Designing a minibinder against peptidoglycan-associated lipoprotein

Let's begin with a tyrosine. It sits on a helix of our target, the peptidoglycan-associated lipoprotein of a Rhodospirillaceae bacterium, and offers a broad aromatic ring just after a run of mostly polar and charged residues.

Here is the target: MLKRLVLIGAALVLAACSTPQVNDDPAVVYSSSAGSDGLSIDTGRIGSLAELVGGDTVVYFAFNSAALSDDAQIIVRAWAQGLQEHDNISVVVEGHCDERGSREYNLALGEQRASAIRNLLISLGVAGDRVATTSYGKERPVVSGHDIDAWALNRRGALTLG

And here is the starting binder: QYYYDDPSDEELKQGLRFHKKMAKGMSRESLEKTLAELKEMEKEAKGKGLNYIKSEIEITENQLAAQ

Predicted structure:
């Protein structure tokens, strides 16, 4: 019995999560007061939005849910801290869904996901007019595919520059 | 298609409760579009996925009737 085929199947599952399209070059943020590291000098560049808010710009959701897991809340707290340290930045929270279900329902679900994140940011002290929401429903998958790994990556809330 | 095999039965139950909550906040137009899409999906669905989609259809129809 060739056990490598079973291991290749498991590796294919792992490899399915390795190629999301990431394009953050236009989102480079510049600040004269330097972000979370407390520098008061003009460095000219402080890096991407991800660096400004603690590394992660995406949180994930369970099937058909807008609830923020404990891990997602940790990430959103880091977003709030970065946004408070950079009070000149406005952002958009994008809500996204996997392909299952109707376009109209997923548009509404994406909005609930984005709103849950925004509400937590506001409760943590981020001014509400600095955080907009939008929903793409199932129309902007980060990973193509009809499998559990693609769906898990597409059920997300993403932080972008406003 | 093998949709809806990954959620547990408890996650599917929670999903239907959440769908009902969402439906209450949706406009009549959005509910009608959702129902039409769900009925198209029903034609291709199998197994647990078919039962789940039928439950979503019932929730959507009940909300339309209540509006």
């Amino acid at each position: 019995m060739l056990k490598r085929l079973v291991l290749i199947g498991a590796a294919l599952v792992l490899a399915a999560c390795s190629t999301p399209q990431v394009n953050d070059d236009p989102a480079v943020v510049y600040s004269s007061s330097a972000g979370s590291d407390g520098l008061s000098i003009d460095t000219g560049r402080i890096g991407s939005l991800a660096e400004l808010v603690g590394g992660d710009t995406v949180v994930y959701f369970a099937f058909n849910s807008a609830a923020l897991s404990d891990d997602a809340q940790i990430i959103v707290r880091a977003w709030a801290q970065g946004l408070q340290e950079h009070d000149n930045i406005s952002v958009v929270v994008e809500g996204h869904c996997d392909e299952r279900g109707s376009r109209e329902y997923n548009l509404a679900l994406g909005e609930q996901r984005a709103s849950a994140i925004r509400n937590l940011l506001i409760s943590l002290g981020v001014a509400g007019d600095r955080v907009a929401t939008t929903s793409y429903g199932k129309e902007r998958p980060v990973v193509s595919g009809h499998d559990i790994d693609a769906w898990a990556l597409n059920r997300r809330g993403a932080l972008t520059l406003g | 298609q093998y949709y809806y095999d990954d959620p547990s039965d408890e996650e599917l139950k929670q999903g239907l409760r959440f769908h009902k909550k969402m439906a209450k906040g949706m406009s009549r137009e959005s509910l009608e579009k959702t129902l039409a899409e769900l009925k198209e999906m029903e034609k291709e669905a199998k197994g647990k996925g078919l039962n789940y989609i039928k439950s979503e259809i019932e929730i959507t129809e009940n909300q339309l009737a209540a509006q």

All the structures and outcomes we discuss are computed, and none is measured.

That tyrosine is the target's Tyr105. Our 67-residue, three-helix binder covers it and the preceding stretch from Arg100 to Glu104, and also reaches a target loop carrying Phe63 and Asn64. Every change is made to the binder, and each design is built from and compared with the best so far, the incumbent.

Design 1. We start in the first helix, with Glu11 to Ala and Leu12 to Glu. Glu11 only grazes the target's Phe63, while Leu12 rests against it. Predicted affinity falls sharply, and no reliable binding arrangement emerges. A carboxylate is probably a poor replacement for leucine beside a nonpolar ring, though either change could be responsible.

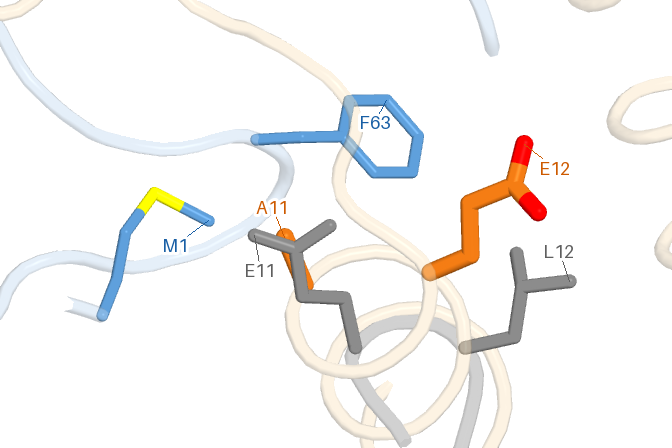
Leu12 to Glu and Glu11 to Ala, with old side chains in gray, new ones in orange, and the target's Met1 and Phe63 in blue. In every panel, a dashed line is a polar contact in that particular model; the text counts only contacts that most of the models share.

Design 2. Next come Phe18 to Ile and Met41 to Glu. Phe18, in the first helix, lies against the target's Asn64 and Leu109, and Met41, in the second, against its Gly101. This design is far inferior by the score and cannot be placed on the target with confidence. Losing the ring may leave a gap, and the new charge may sit badly against glycine's backbone.

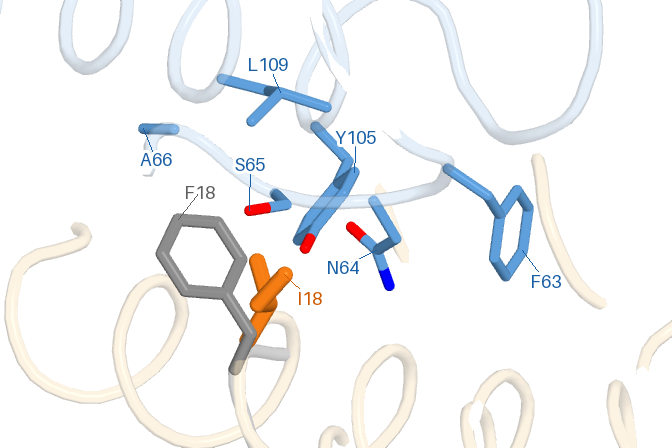
Phe18 to Ile, laid onto the earlier pose, near the target's Asn64, Tyr105 and Leu109.

Design 3. Now take a single change, Glu37 to Leu, in the second helix. The glutamate touches the target's Ser102 and Arg103, making both a salt bridge to that arginine and a hydrogen bond to its backbone. Predicted affinity falls steeply, leaving no dependable model of the complex. Leucine can make neither interaction, so this spot appears to need a polar partner.

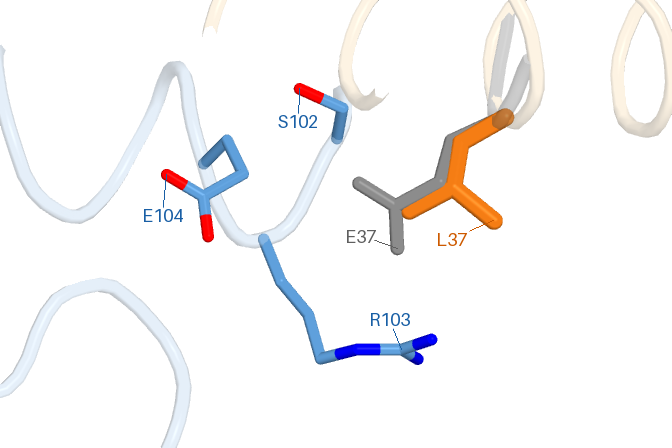
Glu37 to Leu, overlaid on the earlier pose, beside the target's Ser102, Arg103 and Glu104.

Design 4. Here Met26 to Lys joins Glu37 to Asn. Met26 reaches from a binder loop to the target's Tyr105, while Glu37 engages its Ser102 and Arg103. By the score, the pair is much inferior, and its placement is uncertain. Asparagine is polar but may be too short, and lysine brings a charge to a largely nonpolar contact.

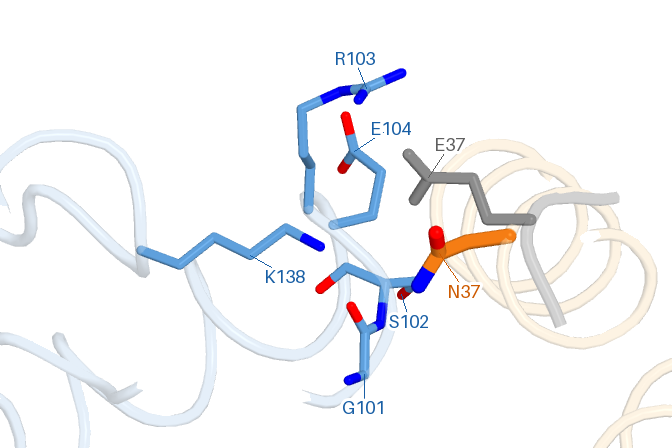
Glu37 to Asn, set on the earlier pose, with the target's Gly101 through Glu104 and Lys138.

Design 5. Consider Asp6 to Glu with Lys33 to Phe. Asp6, in the binder's opening loop, forms a salt bridge with the target's Arg100 and touches its Ile148. Lys33, in the second helix, lies along the target's Glu104 and pairs with its charge. Predicted affinity falls a long way, and no convincing complex appears. Phenylalanine cannot keep one salt bridge, and the longer acid may misalign the other.

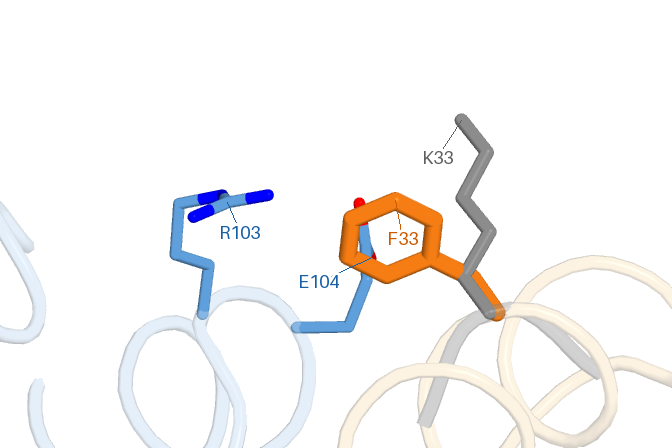
Lys33 to Phe, superimposed on the earlier pose, near the target's Arg103 and Glu104.

Design 6. This time we have Asp6 to Leu and Glu37 to Asp, at the acids paired with the target's Arg100 and Arg103 respectively. The result is far inferior by the score, with no trustworthy contacts to inspect. Leucine gives up a charge, and aspartate may lack glutamate's reach, but we cannot separate the two.

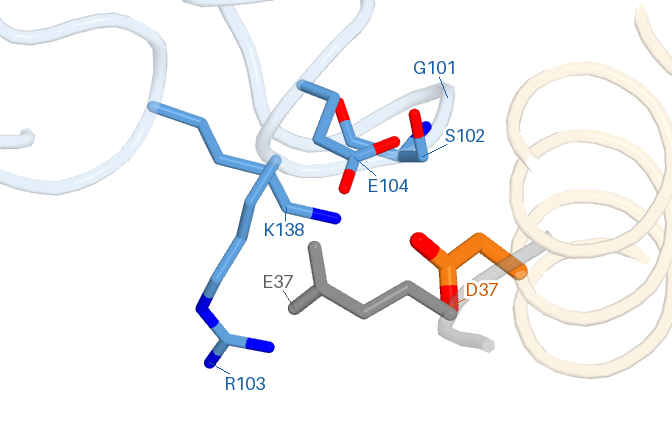
Glu37 to Asp, with the target's Gly101 through Glu104 and Lys138.

Design 7. What about Thr34 to Ile? This second-helix threonine touches the target's Ser102 and hydrogen-bonds to it. Predicted affinity rises sharply, and we have a new incumbent. Ile34 lies against the target's Glu104 and Tyr105, suggesting that nonpolar coverage here is worth more than the old hydrogen bond. Nearby, the binder's Ser30 settles against target Glu104, and its Glu37 gains a hydrogen bond to that residue's backbone while losing the salt bridge to target Arg103.

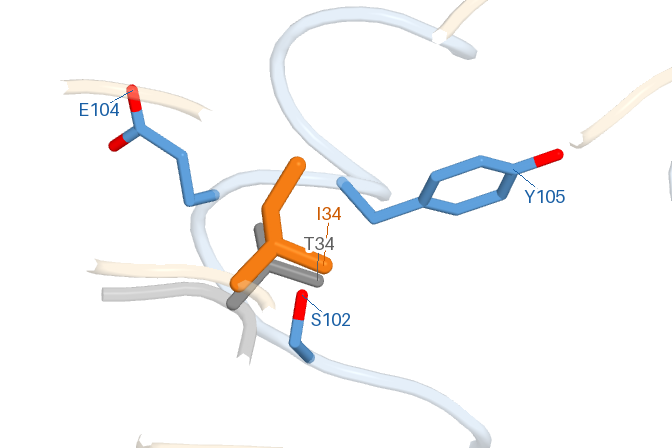
Thr34 to Ile, with the target's Ser102, Glu104 and Tyr105.

Design 8. Carrying Ile34 forward, we meet Gly15 to Ser and Glu37 to Phe. Gly15, in the first helix, hydrogen-bonds through its backbone to the target's Asn64, while Glu37 bonds to the target backbone at Arg103 and Glu104. Predicted affinity falls heavily, and the binder finds no clear position. Phenylalanine cannot replace those bonds, and serine may crowd a close approach.

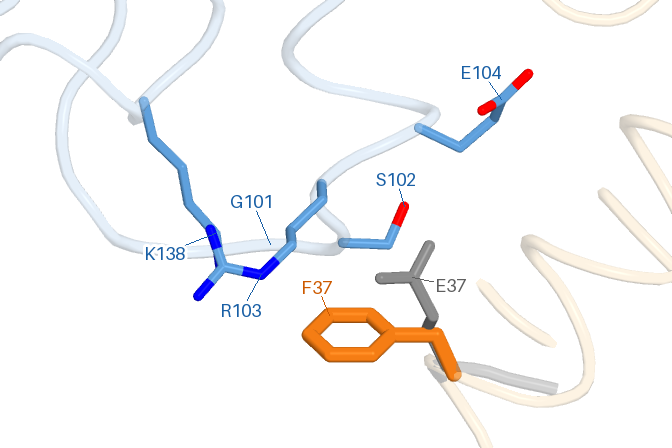
Glu37 to Phe, laid onto the earlier pose, by the target's Ser102, Arg103 and Glu104.

Design 9. Now we combine Leu12 to Val with Ile34 to Arg. Leu12 contacts the target's Phe63, and Ile34 its Glu104 and Tyr105. The design proves greatly inferior by the score, without a credible bound structure. Although an acid is nearby, arginine may be too long and polar for this space, and valine may fall short of the phenylalanine ring.

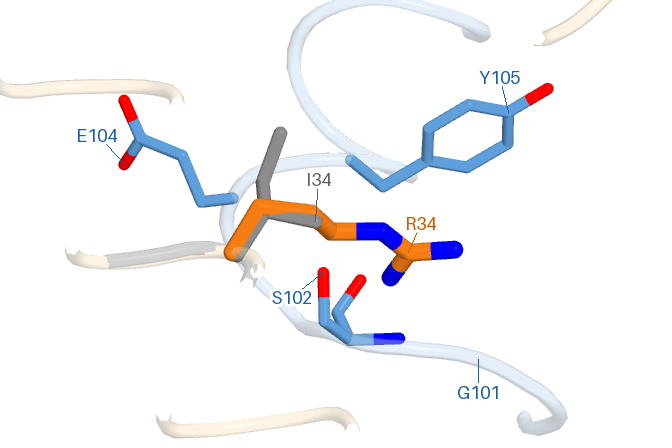
Ile34 to Arg, overlaid on the earlier pose, among the target's Gly101, Ser102, Glu104 and Tyr105.

Design 10. The changes are Tyr3 to Asp and His19 to Phe. In the opening loop, Tyr3's backbone hydrogen-bonds to the target's Arg100, and in the first helix, His19 leans on the target's Tyr105. Predicted affinity rises, so both changes enter the incumbent. Asp3 keeps the backbone bond and touches target Trp151, Phe19 stays against the tyrosine, and the binder's Gln1 picks up target Glu99. A less polar ring may suit the tyrosine, and an acid may suit the nearby arginine, but neither change is tested alone.

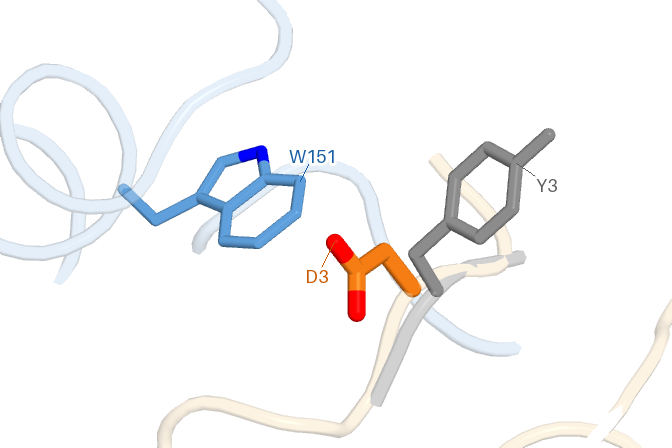
Tyr3 to Asp, beside the target's Trp151.

Design 11. We move to the third helix for Asn51 to Ser, where the asparagine has no persistent contact with the target. Predicted affinity is essentially unchanged, and the incumbent stays. Serine makes no lasting contact either, which probably explains the indifference.

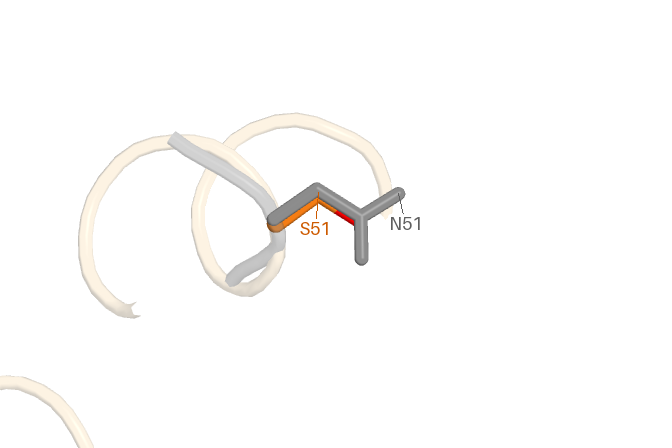
Asn51 to Ser, with no target residue close enough to draw.

Design 12. Take Leu16 to Ser together with Glu37 to Thr. Leu16, in the first helix, just brushes the target's Asn64, while Glu37 holds the target backbone at Arg103 and Glu104. By the score this is far inferior, and how it would bind is unresolved. Threonine probably cannot span the same distance, though serine could also weaken the first helix.

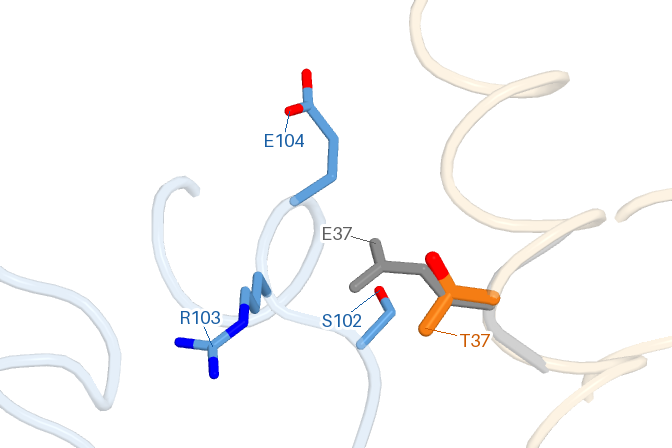
Glu37 to Thr, set on the earlier pose, near the target's Ser102, Arg103 and Glu104.

Design 13. Two loop positions change here, Asp6 to Arg and Met26 to Glu. Asp6 pairs with the target's Arg100 and touches its Ile148 and Trp151, while Met26 meets its Tyr105. There is a large fall in predicted affinity, and no secure placement. Plausibly, arginine repels arginine, while glutamate spoils the nonpolar cover over the tyrosine.

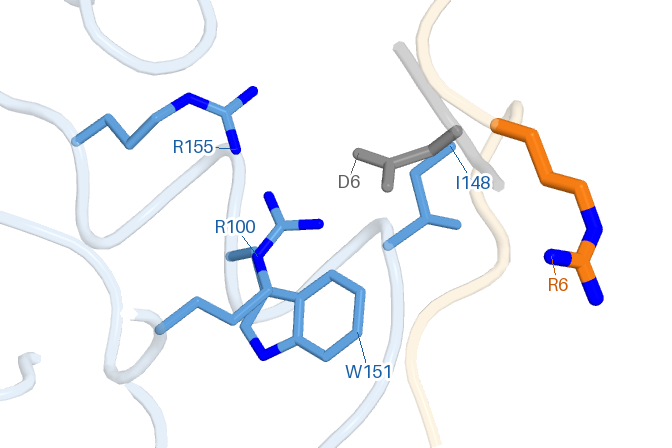
Asp6 to Arg, superimposed on the earlier pose, with the target's Arg100, Ile148, Trp151 and Arg155.

Design 14. Next are Pro7 to Leu and Ser30 to Leu. Pro7, in the opening loop, sits against the target's Phe63, and Ser30, in the second helix, touches and hydrogen-bonds to its Glu104. This design is superior by the score and becomes the incumbent. Each leucine keeps its predecessor's partner, though position 30 gives up its hydrogen bond. The binder's Glu37 gains one to target Ser102, and its Leu12 leaves target Phe63. Extra nonpolar surface may be the benefit, from either leucine or both.

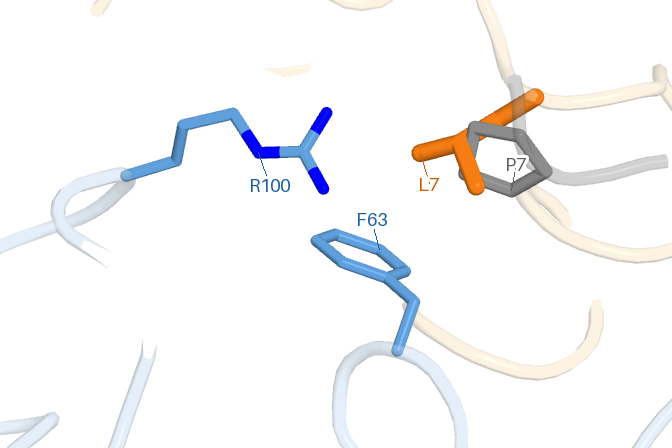
Pro7 to Leu, near the target's Phe63 and Arg100.

Design 15. Along the second helix, we have Leu30 to Glu and Met41 to Arg. The old residues touch the target's Glu104 and Gly101 respectively. Predicted affinity falls, so neither change is kept. Both contacts persist, and Arg41 adds a hydrogen bond to the glycine's backbone. However, Glu30 sits near the like charge of target Glu104, and Arg41 near that of target Lys138. Repulsion may outweigh the new bond, and the binder's Glu37 also loses its bond to target Ser102.

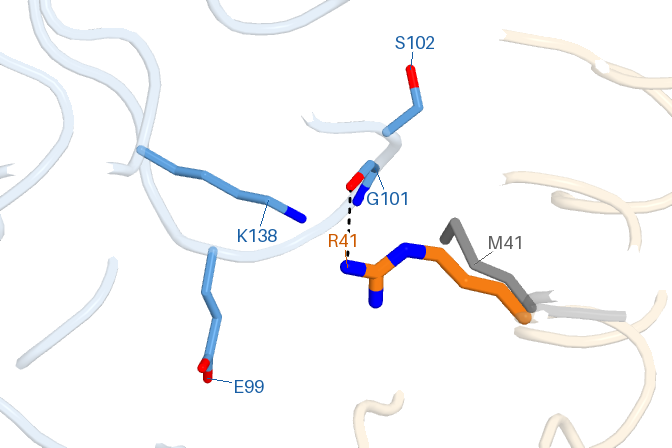
Met41 to Arg, with the target's Glu99, Gly101, Ser102 and Lys138.

Design 16. Back in the first helix, Glu11 to Trp accompanies Gly15 to Gln. Glu11 skims the target's Phe63, and Gly15's backbone bonds to its Asn64. The pair is much inferior by the score, and the modelled complex is too uncertain to interpret. Added bulk at either position may hold the helix away from that loop.

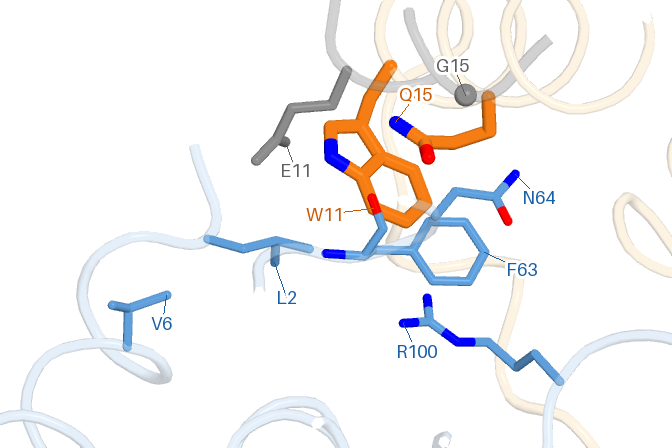
Gly15 to Gln and Glu11 to Trp, with target residues including Phe63, Asn64 and Arg100.

Design 17. Now consider Asp3 to Gly and Ile34 to Thr. Asp3's backbone bonds to the target's Arg100, and Ile34 covers its Glu104 and Tyr105. Predicted affinity falls steeply. Gly3 retains the backbone bond, but Thr34 makes only glancing contact with target Ser102, Glu104 and Tyr105. The binder's Glu37 loses its bonds to target Ser102 and the Glu104 backbone, and its Gln1 leaves target Glu99. Design 7 points to the lost isoleucine as the likely cause, though glycine may also loosen the loop.

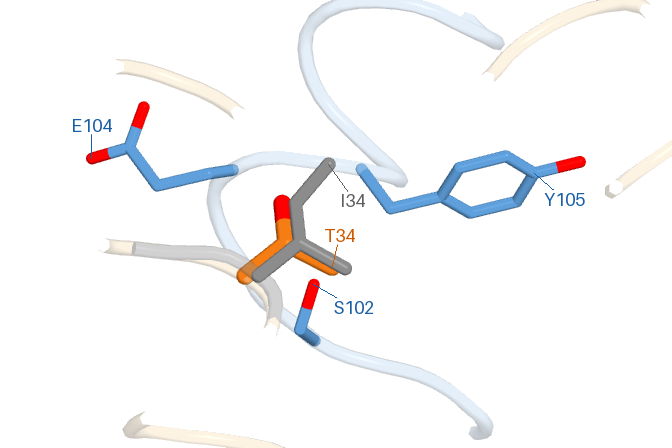
Ile34 to Thr, beside the target's Ser102, Glu104 and Tyr105.

The best overall is therefore design 14, with predicted affinity far above the start. It carries Tyr3 to Asp, Pro7 to Leu, His19 to Phe, Ser30 to Leu and Thr34 to Ile.

Here is its sequence: QYDYDDLSDEELKQGLRFFKKMAKGMSRELLEKILAELKEMEKEAKGKGLNYIKSEIEITENQLAAQ

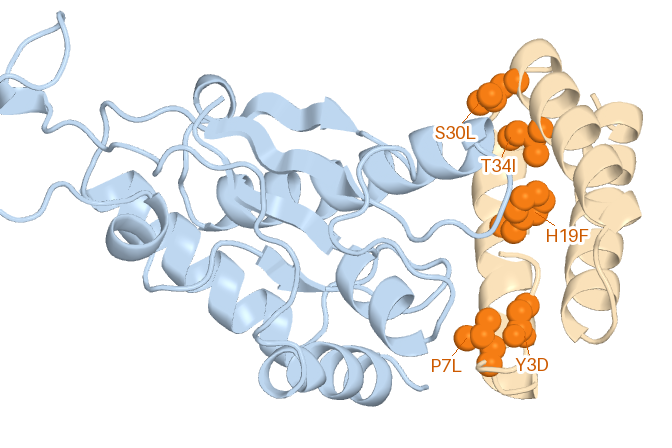
The whole final complex, with the target pale blue, the binder pale orange, and side chains that differ from the start as orange spheres.

So what does this target want? The predictions favor nonpolar cover around its Tyr105, supplied by the binder's Phe19, Met22, Met26 and Ile34, with Leu30 against the target's neighbouring Glu104. Ile34 has the clearest support, as the only gain made by a single change. At the target's Phe63 and Asn64, the favored design presents Tyr4, Leu7, Phe18 and Tyr52, with little Gly15 allowing a close backbone approach.

The predictions also favor two binder acids: Asp6 facing the target's Arg100, and Glu37 reaching its Ser102 and the backbone just beyond. Every design replacing Glu37 is far inferior by the score, although only leucine is tested alone. With the caution that most changes come in pairs, they argue against shortening that glutamate or removing its charge, adding bulk at binder position 15, putting charges into the nonpolar contacts, and bringing like charges together across the interface.